# Side-chain replacements in a minibinder against a DjlA-type domain

The target is a co-chaperone DjlA N-terminal domain-containing protein from Roseobacteraceae.

Target sequence: MGSIVQTALTLEDKRAGREHRESLVAFFVKSRQHEAWPEDKASDDPQFVLAIPLLVIAGSNSPGERDVDQLVQLLKISPIFRGYPEDELQSLIHDCVQAKSEMNVEQTCANVSESLSLPLRETALSLAMQVVLIDGSYDEIEHDKLFEIAMALGIESDRFLHMFEVLVILHRTLD

Starting binder sequence: SRPETPDEAVARVIRENGSENRAHDRKLKEILEAGHGVDSPEYQEAKAAFRAFFFKLFLKLMEAMRQ

Backbone model:
């Protein structure tokens, strides 16, 4: 770690990581402020999937530390977030949840759809479904959000039901 | 005969409701293909009907999961 070349590579890695985190935060903030994500910044960044489960968590009346911790645990085992430090994930999610505006489902889903392929949009929706299932306090409000999100992401209802069935199998309790 | 497991109950609910679910989805697509926008009364009425159906389906799935 003492060579000039190795030090320069380490500084570039830290700069790139900071810029990536800032891009994720900006993506979510602009979506909440009814702002389209710029086309010249459009990229297939898989970590933008995070915006969809955040709609569920941040849209609750009183999102708590448990909601943040549960999402962090889901992300830790996701290949998309492999190598993302847990404490940085927690800080990122906490910052996104602390935004003070009403959730803009339509703009968030439009920005996600512009940036992500259908398979990644399905990944994003499945993360939101898992948040609902793990929380255990499913209600009509959470259902309406999942339905609206699926429609806004262009995910067919048969596909939605298949995804839900698989996740129910994953989360069932034994009698 | 053996009691239905939660897995079997969920699969049955999805199977029994799949045709109606697809019919609702197809109705929305037909309205858009006819040139109505998502803000049109025709689309909003069909969307509300689909949402109501889908909510009942979801409740059946959640109930089946608790079995």
């Amino acid at each position: 770690m003492g060579s000039i070349v190795q030090t320069a590579l380490t500084l570039e890695d830290k700069r790139a990581g900071r810029e990536h985190r800032e891009s994720l935060v900006a993506f979510f903030v602009k979506s909440r402020q009814h702002e389209a994500w710029p086309e010249d910044k459009a990229s297939d960044d898989p970590q933008f999937v995070l915006a969809i489960p955040l709609l569920v968590i941040a849209g609750s009346n009183s999102p708590g530390e448990r909601d943040v911790d549960q999402l962090v645990q889901l992300l830790k085992i996701s290949p998309i977030f492999r190598g993302y430090p847990e404490d940085e994930l927690q800080s990122l999610i906490h910052d996104c949840v602390q935004a003070k505006s009403e959730m803009n489902v339509e703009q968030t889903c439009a920005n996600v759809s512009e940036s992500l392929s259908l398979p990644l949009r399905e990944t994003a929706l499945s993360l939101a479904m898992q948040v609902v299932l793990i929380d255990g306090s499913y209600d009509e409000i959470e259902h309406d959000k999942l339905f609206e999100i699926a429609m806004a992401l262009g995910i067919e209802s048969d596909r939605f039901l298949h995804m839900f069935e698989v996740l129910v199998i994953l989360h069932r309790t034994l009698d | 005969s053996r009691p239905e497991t939660p897995d079997e109950a969920v699969a049955r609910v999805i199977r029994e409701n799949g045709s109606e679910n697809r019919a609702h989805d197809r109705k929305l697509k037909e309205i858009l293909e006819a040139g109505h926008g998502v803000d049109s009364p025709e689309y909003q009425e069909a969307k509300a009907a689909f949402r109501a159906f889908f909510f009942k389906l979801f409740l059946k799935l959640m109930e089946a999961m608790r079995q």

All structures here are computed, so every effect on binding is a prediction rather than a measurement.

## 1. Lys47Arg

Binder Lys47, on helix 2, has no assignable contacts because the starting design cannot be placed reliably on the target. With arginine, the candidate ranks about level with the start. Placement remains uncertain, and the replacement is dropped.

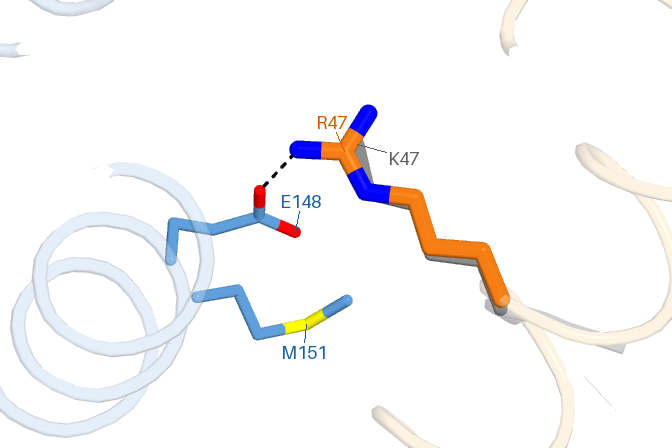
Lys47Arg near target Glu148 and Met151, with the old side chain gray, the new one orange and target residues blue. Dashes in these pictures mark polar contacts in a single prediction; a bond that most other predictions lack is treated as absent in the text.

## 2. Arg22Met

Binder Arg22, on helix 1, likewise has no known partner. Trading its charge for a hydrophobic side chain leaves predicted affinity essentially unchanged. No dependable binding mode emerges, so arginine stays.

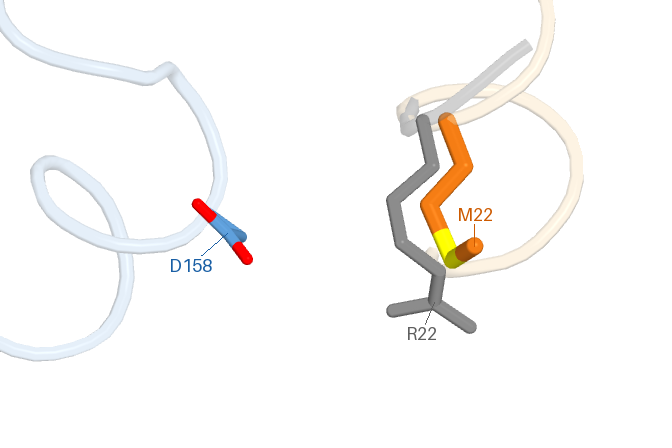
Arg22Met with target Asp158.

## 3. Leu61Trp

Binder Leu61 lies late in helix 2, also without defined contacts. Tryptophan makes neither a better nor a poorer predicted binder. The larger side chain does not settle the binder's position, and the start remains the best design so far.

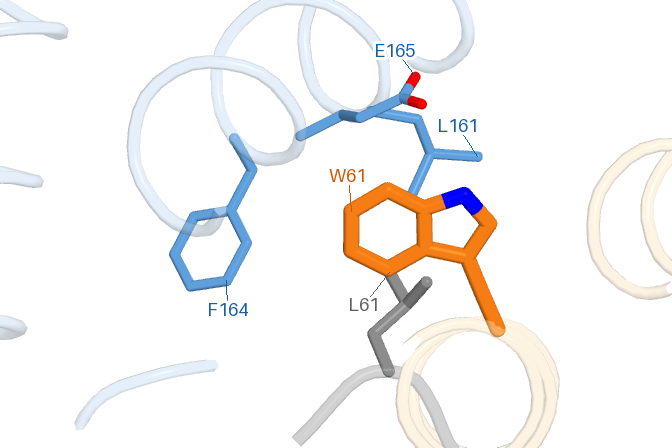
Leu61Trp with target Leu161, Phe164 and Glu165.

## 4. Asn21Asp/Phe58Met/Met62Phe

Binder Asn21 is on helix 1, and Phe58 and Met62 are a turn apart on helix 2; none has established contacts. Predicted affinity increases greatly, and this candidate becomes the best design so far.

The binder now has a defined position. Asp21 hydrogen-bonds to target Ser157. Met58 rests against target Tyr138, Phe160, Leu161 and Phe164, while Phe62 meets Leu133, Gly136, Ser137, Tyr138 and Phe164. Flexible methionine may fit this aromatic-rich patch more easily than a rigid ring, but the gain cannot be assigned to any one replacement.

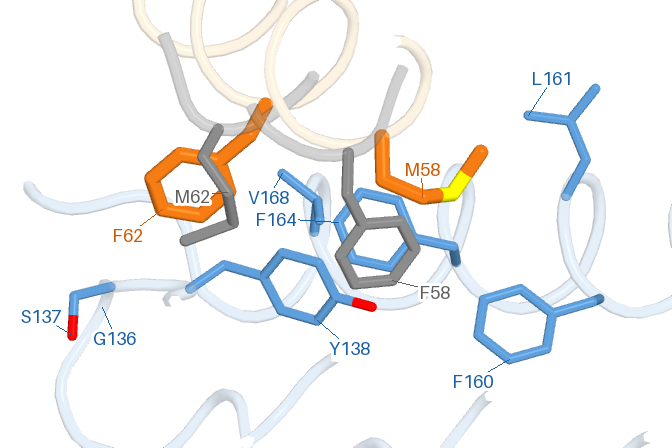
Phe58Met/Met62Phe amid target Tyr138, Phe160, Leu161 and Phe164.

## 5. Asp25Leu

Binder Asp25, on helix 1, sits near the like charge of target Glu156. Leucine gives a poorer predicted binder and is not kept.

Leu25 only grazes target Ser157, and binder Phe50 loses its contact with that serine. Any relief from charge repulsion may be outweighed by disturbed packing nearby.

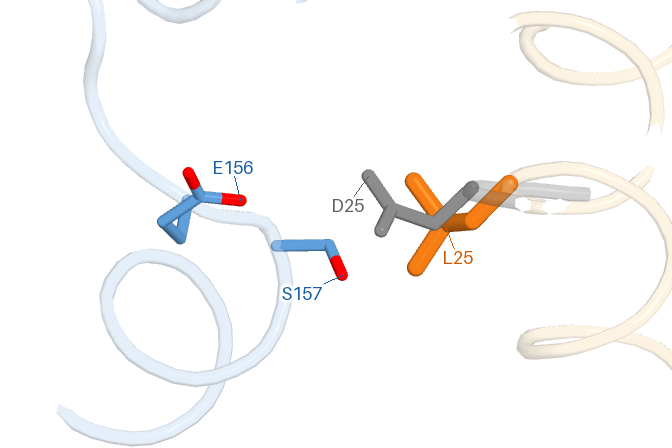
Asp25Leu beside target Glu156 and Ser157.

## 6. Asp21Leu/Arg51Leu/Met58Trp

Binder Asp21 bonds to target Ser157, and Met58 occupies the aromatic patch. Binder Arg51, on helix 2, forms salt bridges with target Asp144 and Glu148, lies against Asp144 and Phe147, and makes a backbone hydrogen bond with His143. The combination is predicted to diminish binding sharply and is discarded.

The binder can no longer be positioned reliably. Lost polar bonds and crowding by tryptophan are both plausible causes, which this candidate cannot separate.

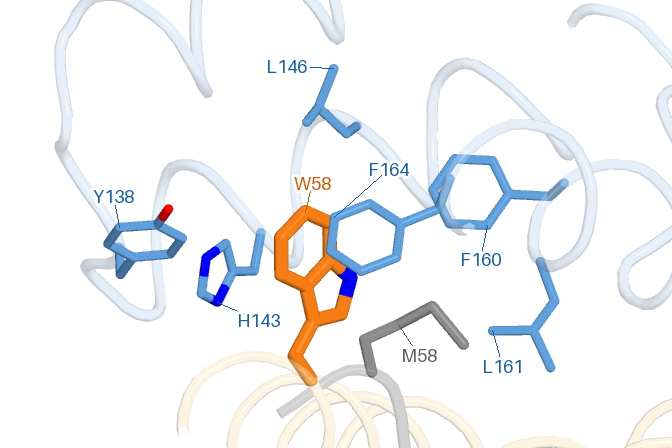
Met58Trp among target Tyr138, His143, Phe160 and Phe164.

## 7. Lys47Asp/Met58Phe/Leu61Asn

Binder Lys47 pairs with target Glu148 and touches Met151, Met58 contacts the aromatic patch, and Leu61 leans on target Phe164. This candidate ranks far lower, so none of its replacements survives.

Again the binding mode becomes uncertain. Aspartate could repel Glu148, phenylalanine may fit the patch poorly, and asparagine offers Phe164 little nonpolar surface. Their individual shares are unknown.

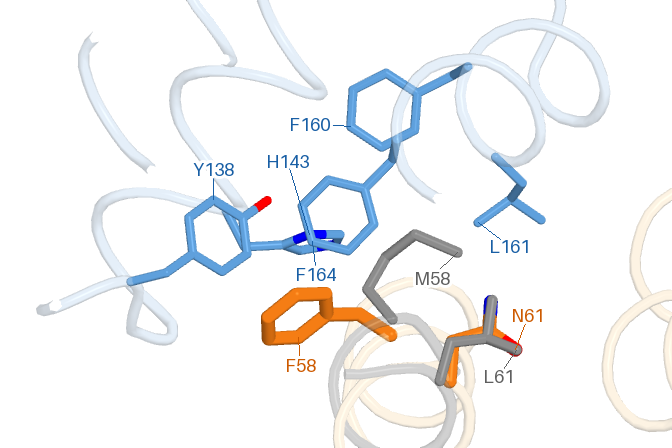
Met58Phe/Leu61Asn with target Tyr138, Phe160, Leu161 and Phe164.

## 8. Phe50Leu

Binder Phe50, on helix 2, lies against target Phe147 and Ser157. With leucine, predicted affinity decreases, and phenylalanine is retained.

Leu50 reaches only Phe147, which binder Phe54 stops touching. Binder Asp25 gains a hydrogen bond to Ser157, apparently too little to make up for the ring's broader packing surface.

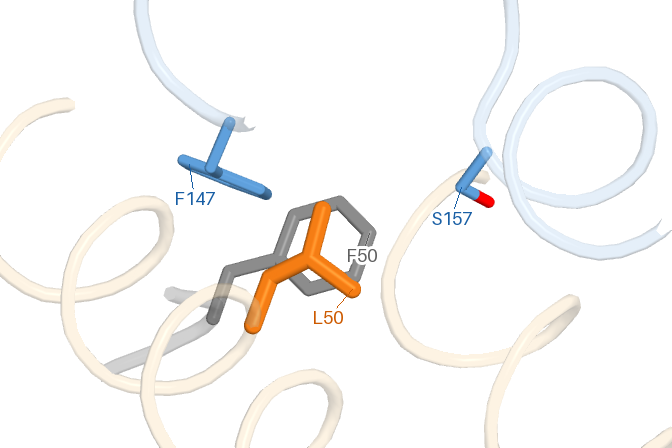
Phe50Leu with target Phe147 and Ser157.

## 9. Phe50Val

Here the same binder ring, spanning target Phe147 and Ser157, gives way to small, branched valine. The candidate ranks lower and is set aside.

Val50 keeps only Phe147, and binder Phe54 loses target His143. Binder Asp25 bonds to Ser157 and escapes Glu156, binder Met58 reaches His143, and binder Arg66 gains a backbone hydrogen bond with target Thr173. These scattered gains seem not to compensate for a side chain too small for its site.

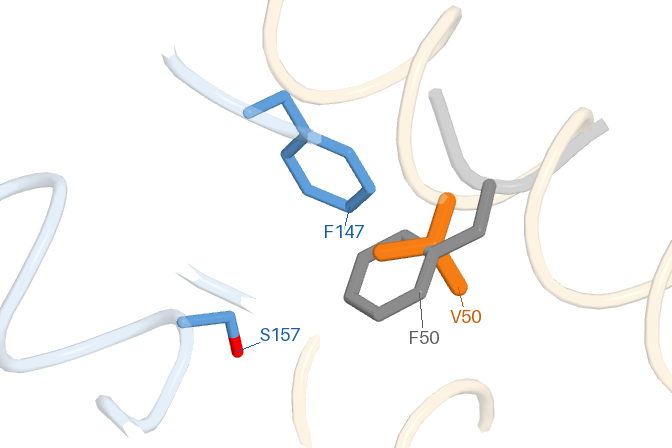
Phe50Val with target Phe147 and Ser157.

## 10. Phe50Arg

Arginine puts a long, charged side chain where binder Phe50 meets target Phe147 and Ser157. The result is a much poorer predicted binder, and Phe50 stays.

Arg50 hydrogen-bonds to Ser157 but abandons Phe147, and binder Asp21 ends up near the like charge of target Asp158. Together, the replacements at position 50 suggest that nonpolar packing on Phe147 matters, and that phenylalanine supplies it best among those tried.

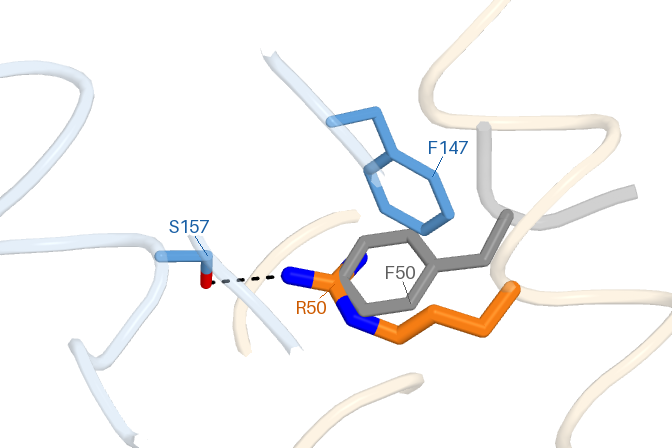
Phe50Arg with target Phe147 and Ser157.

## 11. Tyr43Ser

Binder Tyr43, early in helix 2, makes only glancing contact with target Met151. Serine is predicted to diminish binding greatly and is rejected.

Ser43 has no persistent target partner. Binder Lys47 and Arg51 both lose their salt bridges to target Glu148, and binder Phe62 loses target Phe164. Tyrosine's own slight contact cannot explain so much; it may instead support the binder's fold or the orientation of the helix.

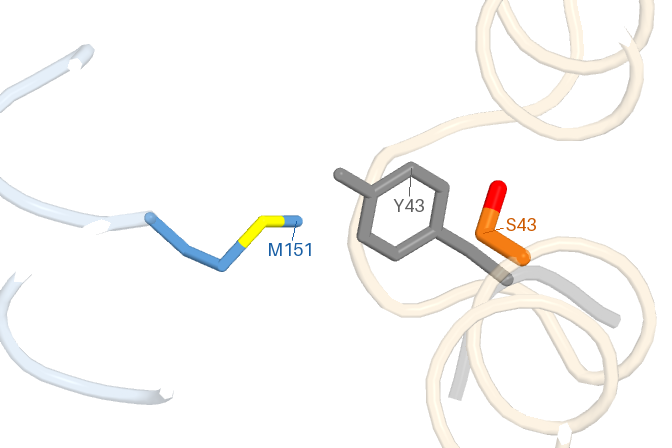
Tyr43Ser near target Met151.

## 12. Met65Leu

Binder Met65, near the end of helix 2, contacts target Val168 and Ile169. Leucine is predicted to boost binding substantially, making this the best design so far.

Leu65 keeps both partners, adds packing against target Glu165, and makes a backbone hydrogen bond with Arg172. Branched and less flexible than methionine, leucine probably seats this end of the helix more snugly on the aliphatic surface.

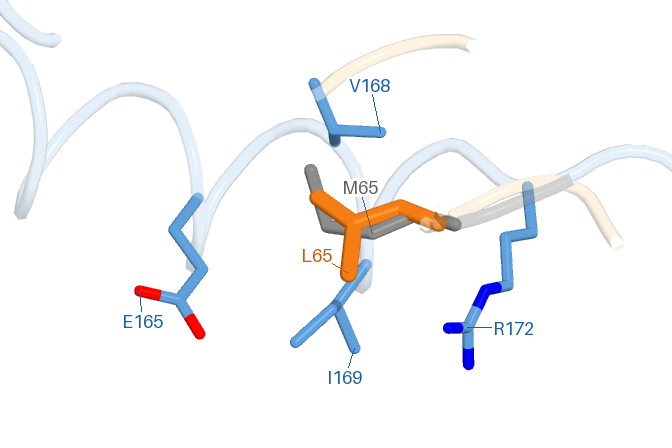
Met65Leu with target Glu165, Val168, Ile169 and Arg172.

## 13. Phe50Trp/Arg51Tyr/Phe54Tyr

On binder helix 2, Phe50 touches target Phe147, Arg51 bridges to Asp144 and Glu148 while contacting His143 and Phe147, and Phe54 nestles among His143, Phe147, Ser157 and Phe160. Predicted affinity decreases steeply, and the candidate is dropped.

No reliable placement remains. Tyr51 cannot form the salt bridges, while a larger ring at 50 and a hydroxyl at 54 may crowd the interface. Any of these could contribute.

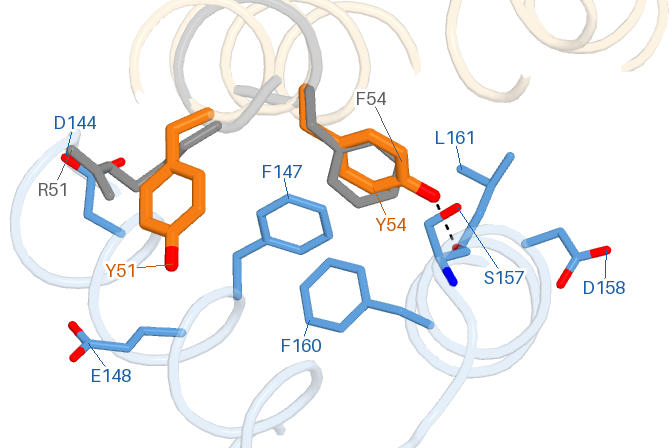
Arg51Tyr/Phe54Tyr with target Asp144, Phe147, Glu148 and Phe160.

## 14. Lys29Arg

Binder Lys29, on helix 1, has no lasting contact with the target. The arginine candidate ranks about the same, so lysine stays.

Arg29 finds no partner either. Binder Asp25 is no longer close to target Glu156, but easing that like-charge pairing brings no evident predicted benefit.

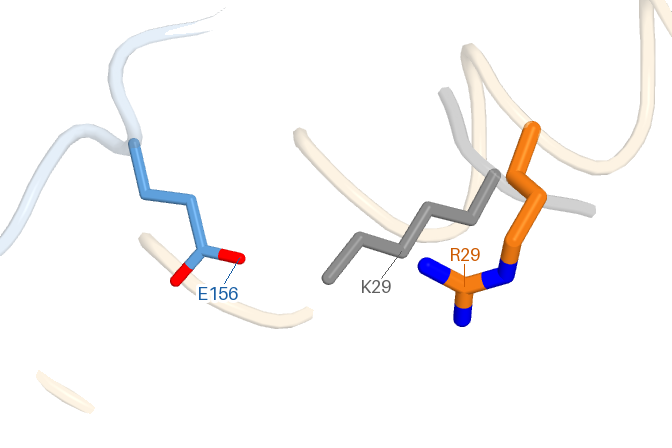
Lys29Arg with target Glu156.

## 15. Phe62Lys

Binder Phe62 lies against target Leu133, Ser137, Tyr138, Phe164 and Val168. Lysine yields a better predicted binder and is carried forward.

Lys62 keeps Tyr138, Phe164 and Val168, and binder Leu61 gains contact with target Glu165. Lysine's hydrocarbon stem may provide enough packing while its charged tip stays solvated. No salt bridge appears, and the contacts do not fully explain the gain.

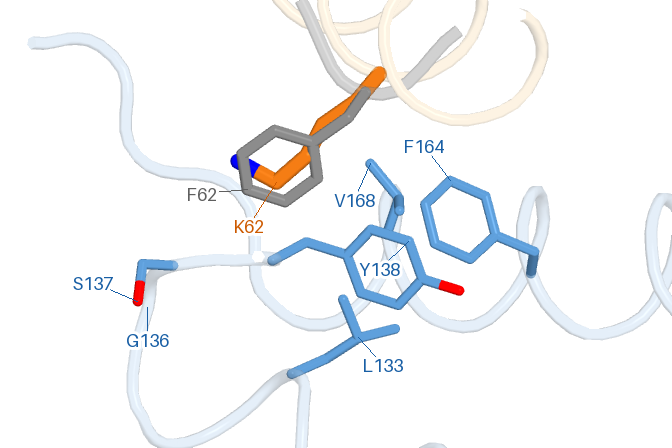
Phe62Lys with target Tyr138, Phe164, Val168 and their neighbors.

## What this target wants from a binder

The best design overall is candidate 15, which carries Asn21Asp/Phe58Met/Met62Lys/Met65Leu. It ranks far higher than the start and has a well-defined predicted interface.

Final binder sequence: SRPETPDEAVARVIRENGSEDRAHDRKLKEILEAGHGVDSPEYQEAKAAFRAFFFKLMLKLKEALRQ

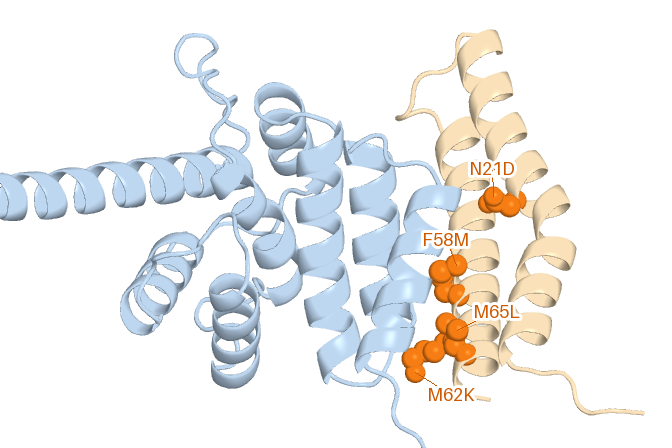
The final complex, with the target pale blue, the binder pale orange and side chains that differ from the start as orange spheres.

The predictions favor an interface carried by binder helix 2. Lys47 and Arg51 supply positive charge for target Glu148, with Arg51 also reaching Asp144. Phe50 and Phe54 present aromatic rings to target Phe147, and Phe55, never varied, covers Tyr138 through Glu140 and His143. Further along, Met58 and Leu61 offer nonpolar chains to the target surface from Phe160 to Glu165. Lysine is preferred to phenylalanine at binder position 62, and leucine to methionine at 65. From helix 1, Ile14 touches target Leu161 and Asp21 bonds to Ser157.

The predictions disfavor smaller or charged side chains at binder position 50, serine in place of Tyr43, and leucine in place of Asp25, despite the acidic neighbor there. Removing the positive charge at 47 or 51, or placing a ring at 58, also looks risky, although those replacements were tested only in combinations.